Side-chain replacements in a minibinder against a bacterial DUF402 protein

The target is a bacterial DUF402 domain-containing protein, and the sequence used here may represent a single domain of it. Its site consists of an exposed strand, adjoining loops and a helical surface where valines lie among charged, mostly acidic, side chains.

Target sequence: MSEPGRVAIHYRRPPDRLRVYDQRVVLEREDVIVTLSEPVELRHPMTLDETVMLEQDSIVVWFTFPGLWHDIGRFHRADGTFSGLYANILTPVRIDGRRWDTTDLYLDVWWPPGAPIRVLDEDELEDALAAGHIDEARASRAREEAVRIVDLAVDGRWPPPVVKEWTLARALNAVDGSGRGAD

Starting sequence of the 65-residue binder: MKYLLIGVIKNKNPTEEEIEKGKKEFQKEVKEYLKKNGLSKKASFKEIIKNEKTGRVFFLYSVDS

Co-folded model of the target and the binder:
Amino acid sequence: MSEPGRVAIHYRRPPDRLRVYDQRVVLEREDVIVTLSEPVELRHPMTLDETVMLEQDSIVVWFTFPGLWHDIGRFHRADGTFSGLYANILTPVRIDGRRWDTTDLYLDVWWPPGAPIRVLDEDELEDALAAGHIDEARASRAREEAVRIVDLAVDGRWPPPVVKEWTLARALNAVDGSGRGAD
Amino acid sequence: MKYLLIGVIKNKNPTEEEIEKGKKEFQKEVKEYLKKNGLSKKASFKEIIKNEKTGRVFFLYSVDS
């Protein structure tokens, strides 16, 4: 099995959580790198307000923006139906070849089609601050990034055009055509 | 699960009168949204935030669903 076209993304969450995700690279540009998740493994669907965000075998198209304090995921149901945009608020990714490192800052943005944009998990950020797992400067920066996303969205400047252009179908097609494919 | 609904005044650097009007309008929108989705009894106004870089004012409602 060839390793070219894959990255290992190390997501840290204070105080001591580390998750490593192996993802296929779809597109690599200076300003954005597009990757595909493996099919999601979930015992129960991930929901908010009775709307399914992800479920077993969902695939996410991830958009990583060097220097920015968030990524963006296009979430899809198992049948490929778009369920919404999910942005993790995180430290700017550190890239060292095929190894990426970032720290999750608790807040997330969720924007399903036809519904209001939402900021998730502010209570987790507040708890982490009170517990000393994140300092005030970083907590403030995470909140500023969430506000910046919403501010840009009001002006029609978020998500970036690349997120709309790289649908699940296009991303899947790109990895099948990038070489001998994944049989 | 808790999340924030966010309202915005489109005009930047609004006057105090515009802020009060915008707050009332967003409060109405939140009530209508939550009623439509069966959530109205679990929402509360949290705060007003100004983005100092853009001058835009945001209204935050906490929802506990």

All structures and binding effects described here come from computational prediction rather than measurement.

In the starting model, the binder's first strand pairs with the target through a backbone hydrogen bond from Leu4 to target Val119. Along this strand, Tyr3 lies against target Leu48, Asp49, Arg118 and Leu120, while Ile6 and Val8 meet target valines. The binder's second strand brings Lys46 to target Glu122 and Glu126, and its third sets Arg56 and Phe58 against the helix bearing target Asp151. Each variant is built on and compared with the reference, meaning the best design up to that point.

The first variant, Lys53→Glu with Ser62→Ile, is a predicted improvement on the starting design. Neither original residue has a steady contact. Now Glu53, in a binder loop, grazes target Arg148, and Ile62, on the third strand, just reaches target Glu122. Binder Lys2 also gains backbone hydrogen bonds to target Asp121, Glu122 and Asp123, while binder Leu5 leaves target Pro116. An acid plausibly suits the neighbourhood of an arginine better than a lysine does, but the two contributions cannot be separated. Both replacements enter the reference.

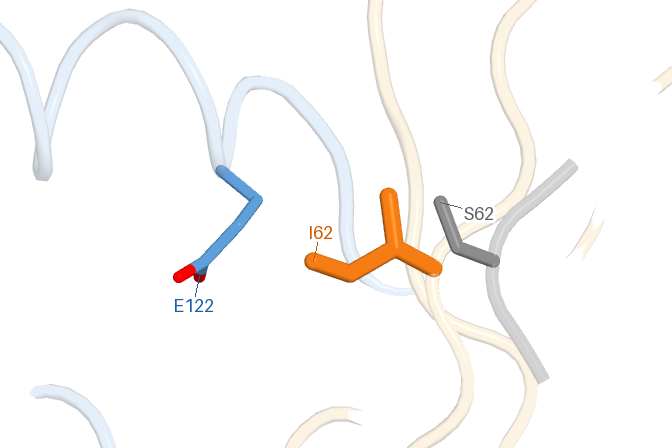
Ser62→Ile beside target Glu122, with the old side chain in gray, the new one in orange and target residues in blue. Here and below, any dashes link polar atoms that lie close in one sampled model; a bond that most other predictions lack is treated as absent in the text.

In the variant carrying Tyr3→Arg and Arg56→Asp, predicted binding is greatly diminished. No reliable pose emerges, so any explanation rests on the former contacts. Binder Tyr3 supplied aromatic packing and a hydrogen bond to target Asp49, and binder Arg56 formed salt bridges with target Asp151 and Asp155, which would probably repel an aspartate. Either replacement could account for the loss.

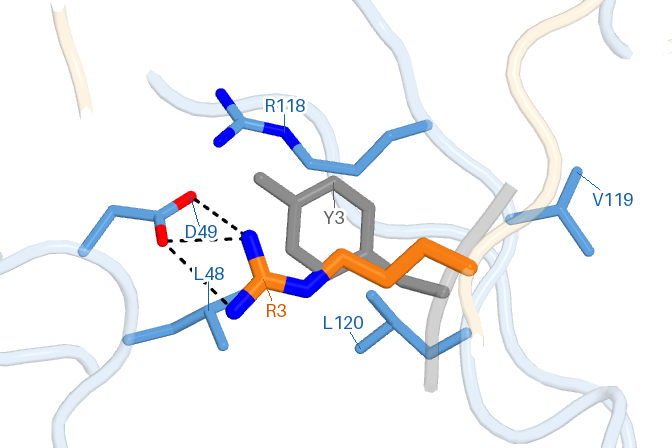
Tyr3→Arg with target Leu48, Asp49, Arg118, Val119 and Leu120.

According to the prediction, Leu4→Ile together with the reversion Glu53→Lys makes the binder much worse at holding the target. Ile4 keeps the backbone hydrogen bond to target Val119 but no longer packs against that residue, perhaps because its side chain branches closer to the backbone. Lys53 gives up the light contact with target Arg148, and the backbone bonds of binder Lys2 disappear. Neither replacement is kept.

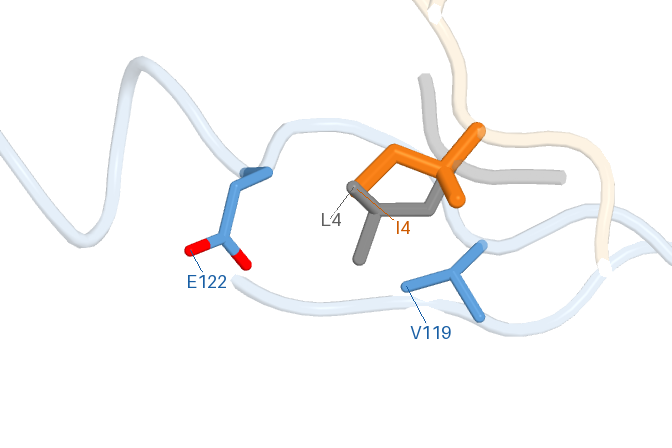
Leu4→Ile with target Val119 and Glu122.

Set against the reference, Gln27→Lys with Phe59→Val is computed to be about equivalent. Position 27 is in the binder's helix and position 59 on its third strand, and neither engages the target steadily before or after replacement. The reference stands.

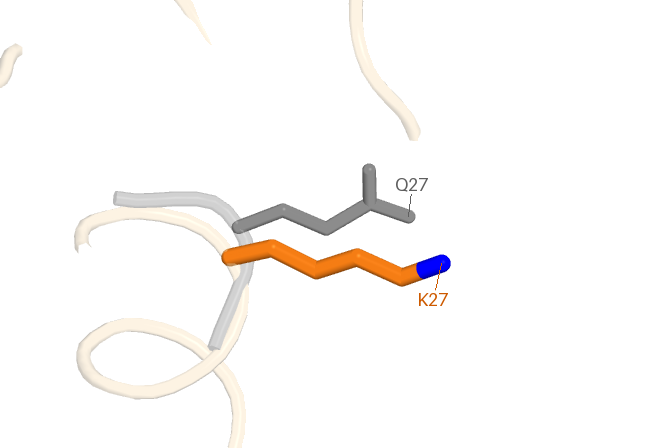
Gln27→Lys, with no target residue near enough to draw.

Combining Lys46→Asp and Thr54→Glu gives a large predicted regression from the reference. Binder position 46 loses its salt bridges to target Glu122 and Glu126, and loop position 54 loses its hydrogen bond and packing with target Asp151. Neither new acid finds a steady partner. Although the lysine lay close to the like charge of target Arg143, the likely reading is that added negative charge suits these acidic patches poorly.

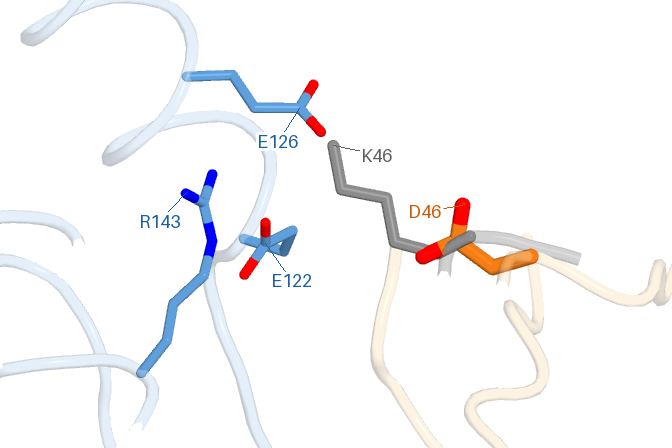
Lys46→Asp with target Glu122, Glu126 and Arg143.

With Phe58→Trp alone, modelled binding is sharply diminished. Like the phenylalanine, the tryptophan rests on target Val147, Val150 and Asp151, and it even adds a hydrogen bond to Asp151. Farther away, however, binder Lys2 loses its bonds to target Glu122 and Asp123, and binder Lys41 its salt bridge to target Asp49. The larger ring may shift the way the binder sits, since the local contacts alone do not explain the decline.

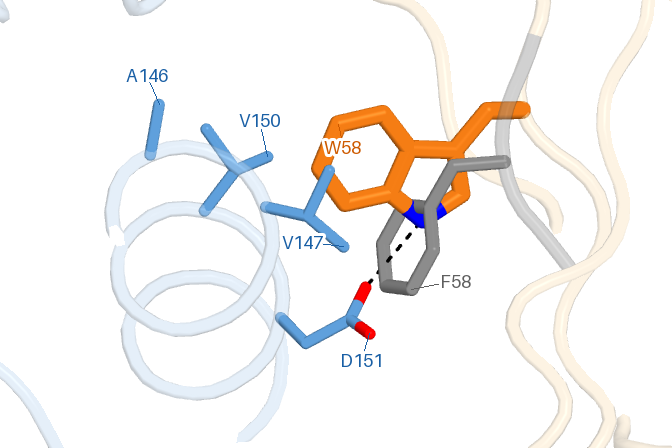
Phe58→Trp with target Ala146, Val147, Val150 and Asp151.

The replacements Glu53→Trp and Arg56→Phe are predicted to leave the binder far less able to hold the target. The complex cannot be modelled with confidence, so the new contacts are unknown. Neither aromatic residue can reproduce the charge pairing available to Glu53 near target Arg148, or to Arg56 at target Asp151 and Asp155, which may explain the result.

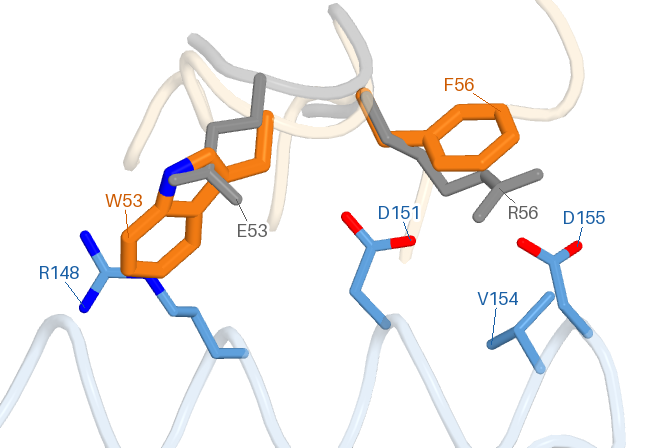
Arg56→Phe and Glu53→Trp laid onto the earlier design's pose, with target Arg148, Asp151, Val154 and Asp155.

Compared with the reference, Ser40→Lys comes out roughly level in the calculation. This binder loop position has no lasting contact with the target as either residue, and the replacement is not carried forward.

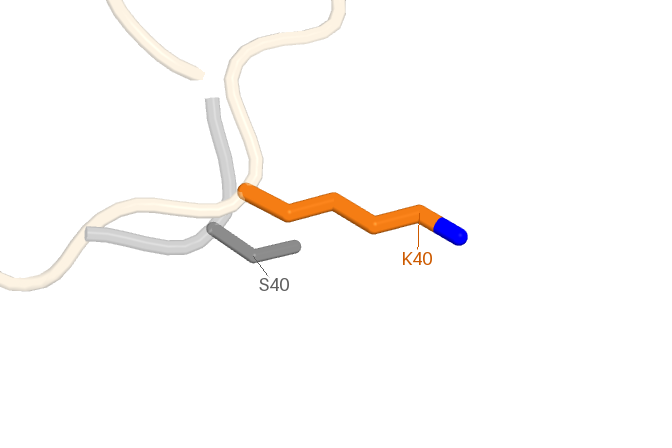
Ser40→Lys, with no target residue close enough to be shown.

The single replacement Asn51→Leu is a predicted improvement on the reference. On the binder's second strand, the asparagine made a hydrogen bond to target Asp151, whereas the leucine packs against target Val147, Arg148 and Asp151. Binder Met1 and Lys10 gain contacts with target Leu120 and Val154, respectively, while binder Thr54 lets go of Asp151. Covering the valine and the carbon portions of its charged neighbours appears to be worth more than the lost hydrogen bonds. Leu51 joins the reference.

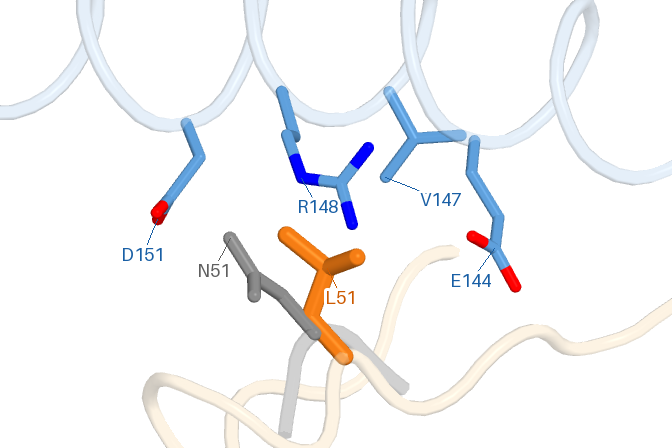
Asn51→Leu with target Glu144, Val147, Arg148 and Asp151.

When Lys2→His accompanies Arg56→Met, expected binding is strongly diminished. His2 still touches target Asp123 but lacks the backbone bonds to target Asp121 and Glu122. Met56 lies against target Asp151 without the arginine's salt bridges, and a new bridge from binder Lys10 to target Asp155 evidently does not compensate. The result fits a need for positive charge at position 56, although that change is again confounded with another.

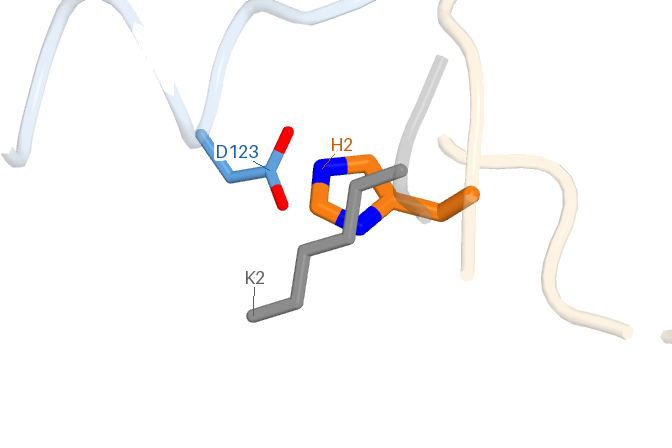
Lys2→His with target Asp123.

According to the prediction, Ile49→Leu with Leu51→Tyr makes the binder worse at holding the target. On the second strand, Leu49 packs more fully against target Val147 than the isoleucine did, while Tyr51 keeps target Val147 and Asp151 but loses Arg148. Binder Glu53 also comes close to the like charge of target Glu144. The tyrosine may fit this helical surface less well than leucine, though its effect is not isolated.

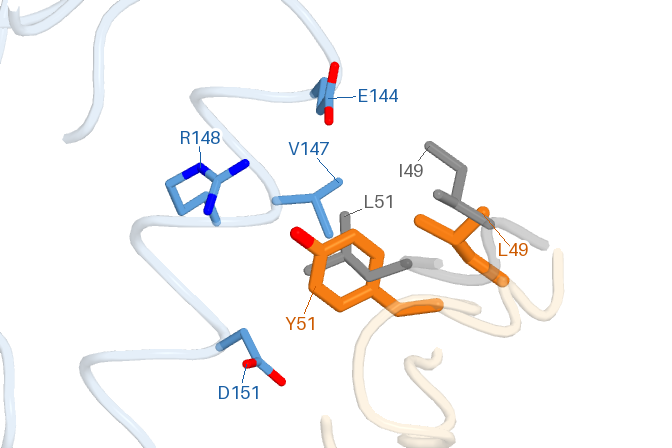
Leu51→Tyr and Ile49→Leu with target Glu144, Val147, Arg148 and Asp151.

Set against the reference, Asn13→Asp with Phe58→His is computed to be better. Binder loop position 13 has no steady contact in either form. His58 stays against target Val147 and Asp151, gives up Val150 and forms a hydrogen bond to Asp151, while binder Leu5 and Ile6 gain packing on target Pro116 and Val147, respectively. Since tryptophan also bonded to Asp151, the advantage may lie in doing so from a compact ring, but a contribution from Asp13 cannot be excluded. Both pass into the reference.

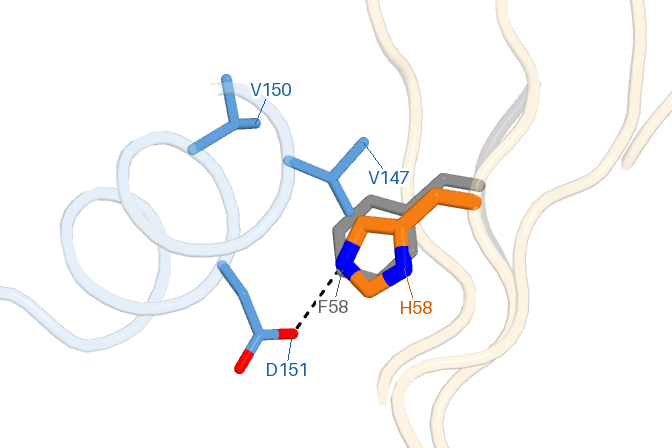
Phe58→His with target Val147, Val150 and Asp151.

The replacement Leu60→Phe is a modelled regression from the reference. This third-strand position goes from brushing target Val147 to packing against it. Meanwhile, binder Glu47 approaches the like charge of target Glu122, and binder Lys2 loses its backbone pairing and its packing on target Asp123. The extra bulk may cost a small rearrangement in this sequence, and Leu60 is retained.

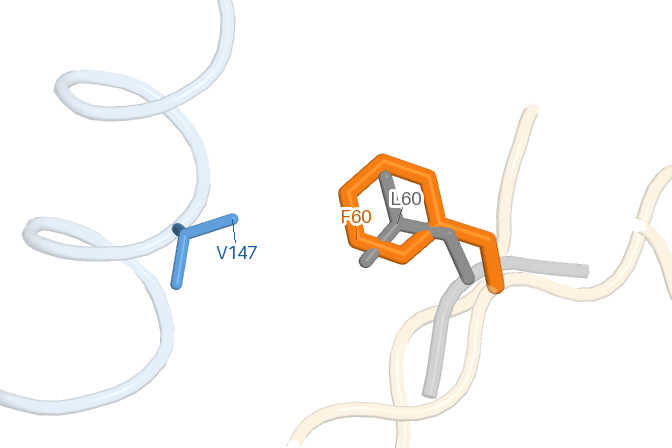
Leu60→Phe with target Val147.

In the Lys31→Glu variant, predicted binding is essentially preserved. Neither residue at this position in the binder's helix contacts the target steadily. The same Lys2 contacts vanish here without evident cost, which cautions against attributing earlier declines to their loss alone. The reference is unchanged.

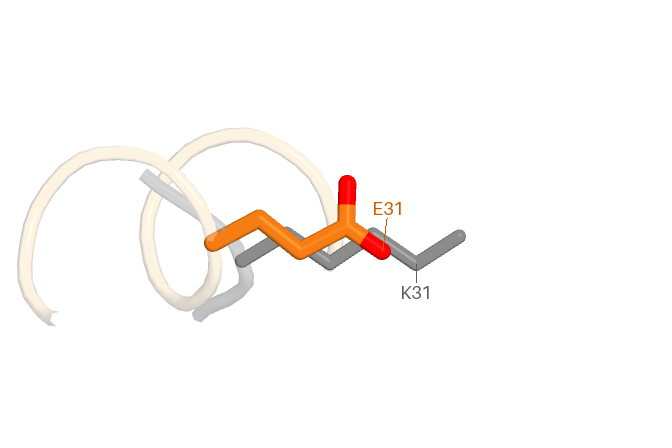
Lys31→Glu, with no target residue within drawing range.

The prediction for Ile49→Phe is a binder neither better nor worse at holding the target. The ring keeps the contact with target Val147 and extends to target Glu144, while the binder's Lys2 contacts again lapse. Position 49 seems to tolerate a larger hydrophobic residue without profiting from it, and the isoleucine stays.

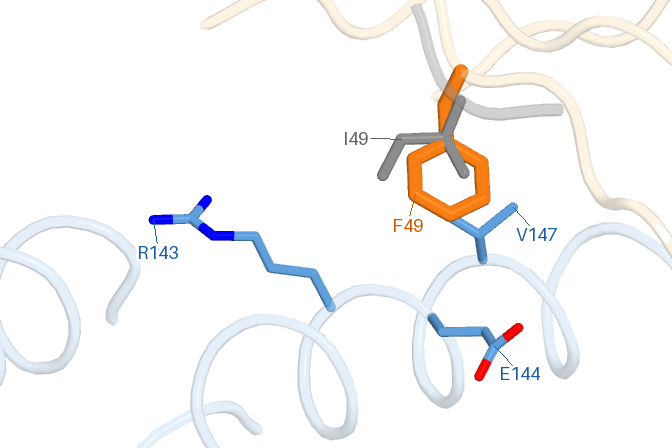
Ile49→Phe with target Arg143, Glu144 and Val147.

Taken together, Ile49→Phe and Leu60→Phe are computed to be about equivalent to the reference. Both rings lie on target Val147, Phe49 also reaches target Glu144, and binder Glu53 gains packing on target Arg148. The changes at binder Glu47 and Lys2 seen with Phe60 alone recur, so Phe49 appears to offset that residue's cost, though the contacts do not establish how. The pair is not adopted.

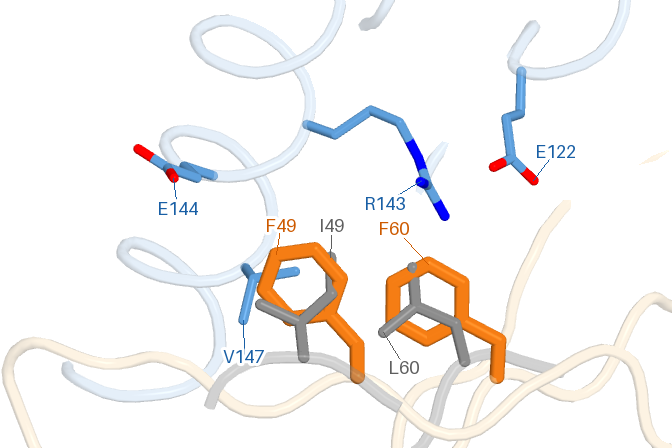
Ile49→Phe and Leu60→Phe with target Glu122, Arg143, Glu144 and Val147.

The replacement Asn11→Lys brings no appreciable predicted change from the reference. Neither side chain at this binder loop position finds a steady partner on the target, and Asn11 remains.

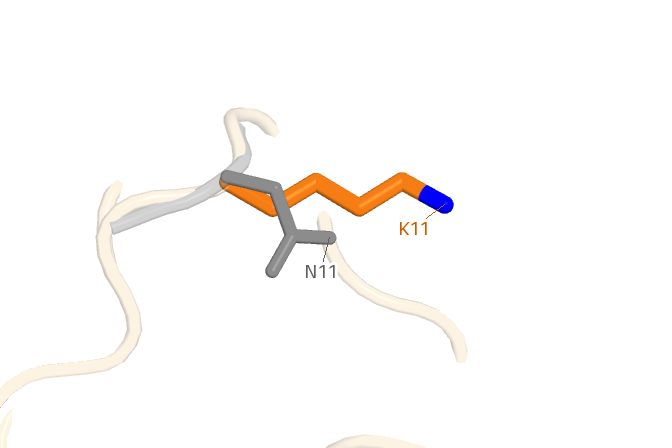
Asn11→Lys, with no target residue near enough to appear.

The best design overall is therefore the one carrying Asn13→Asp, Asn51→Leu, Lys53→Glu, Phe58→His and Ser62→Ile. It is predicted to be far better than the starting design, and its interface is modelled with confidence.

Final sequence: MKYLLIGVIKNKDPTEEEIEKGKKEFQKEVKEYLKKNGLSKKASFKEIIKLEETGRVHFLYIVDS

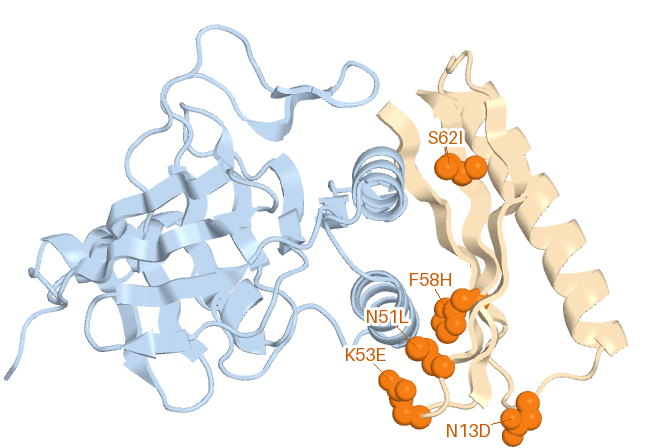
The whole final complex, with the target in pale blue, the binder in pale orange and side chains that differ from the start as orange spheres.

The predictions favor a binder whose first strand pairs with the backbone at target Val119, presenting tyrosine at position 3, leucine at 4 and aliphatic residues at 6 and 8. Over target Val147 and Asp151, they favor leucine at binder position 51, the only gain traced to a single replacement, and a compact hydrogen-bonding ring such as histidine at 58. Around this core they favor complementary charges, with binder Lys46 facing target Glu122 and Glu126, binder Arg56 facing target Asp151 and Asp155, and binder Glu53 facing target Arg148. The evidence for these charges, as for positions 3 and 4, comes from paired replacements.

The predictions disfavor adding acids opposite the target's acidic patches, giving up Arg56, and introducing tryptophan at 58, phenylalanine alone at 60 or, less certainly, tyrosine at 51. Variants that alter only positions away from the interface leave expected binding much as it was.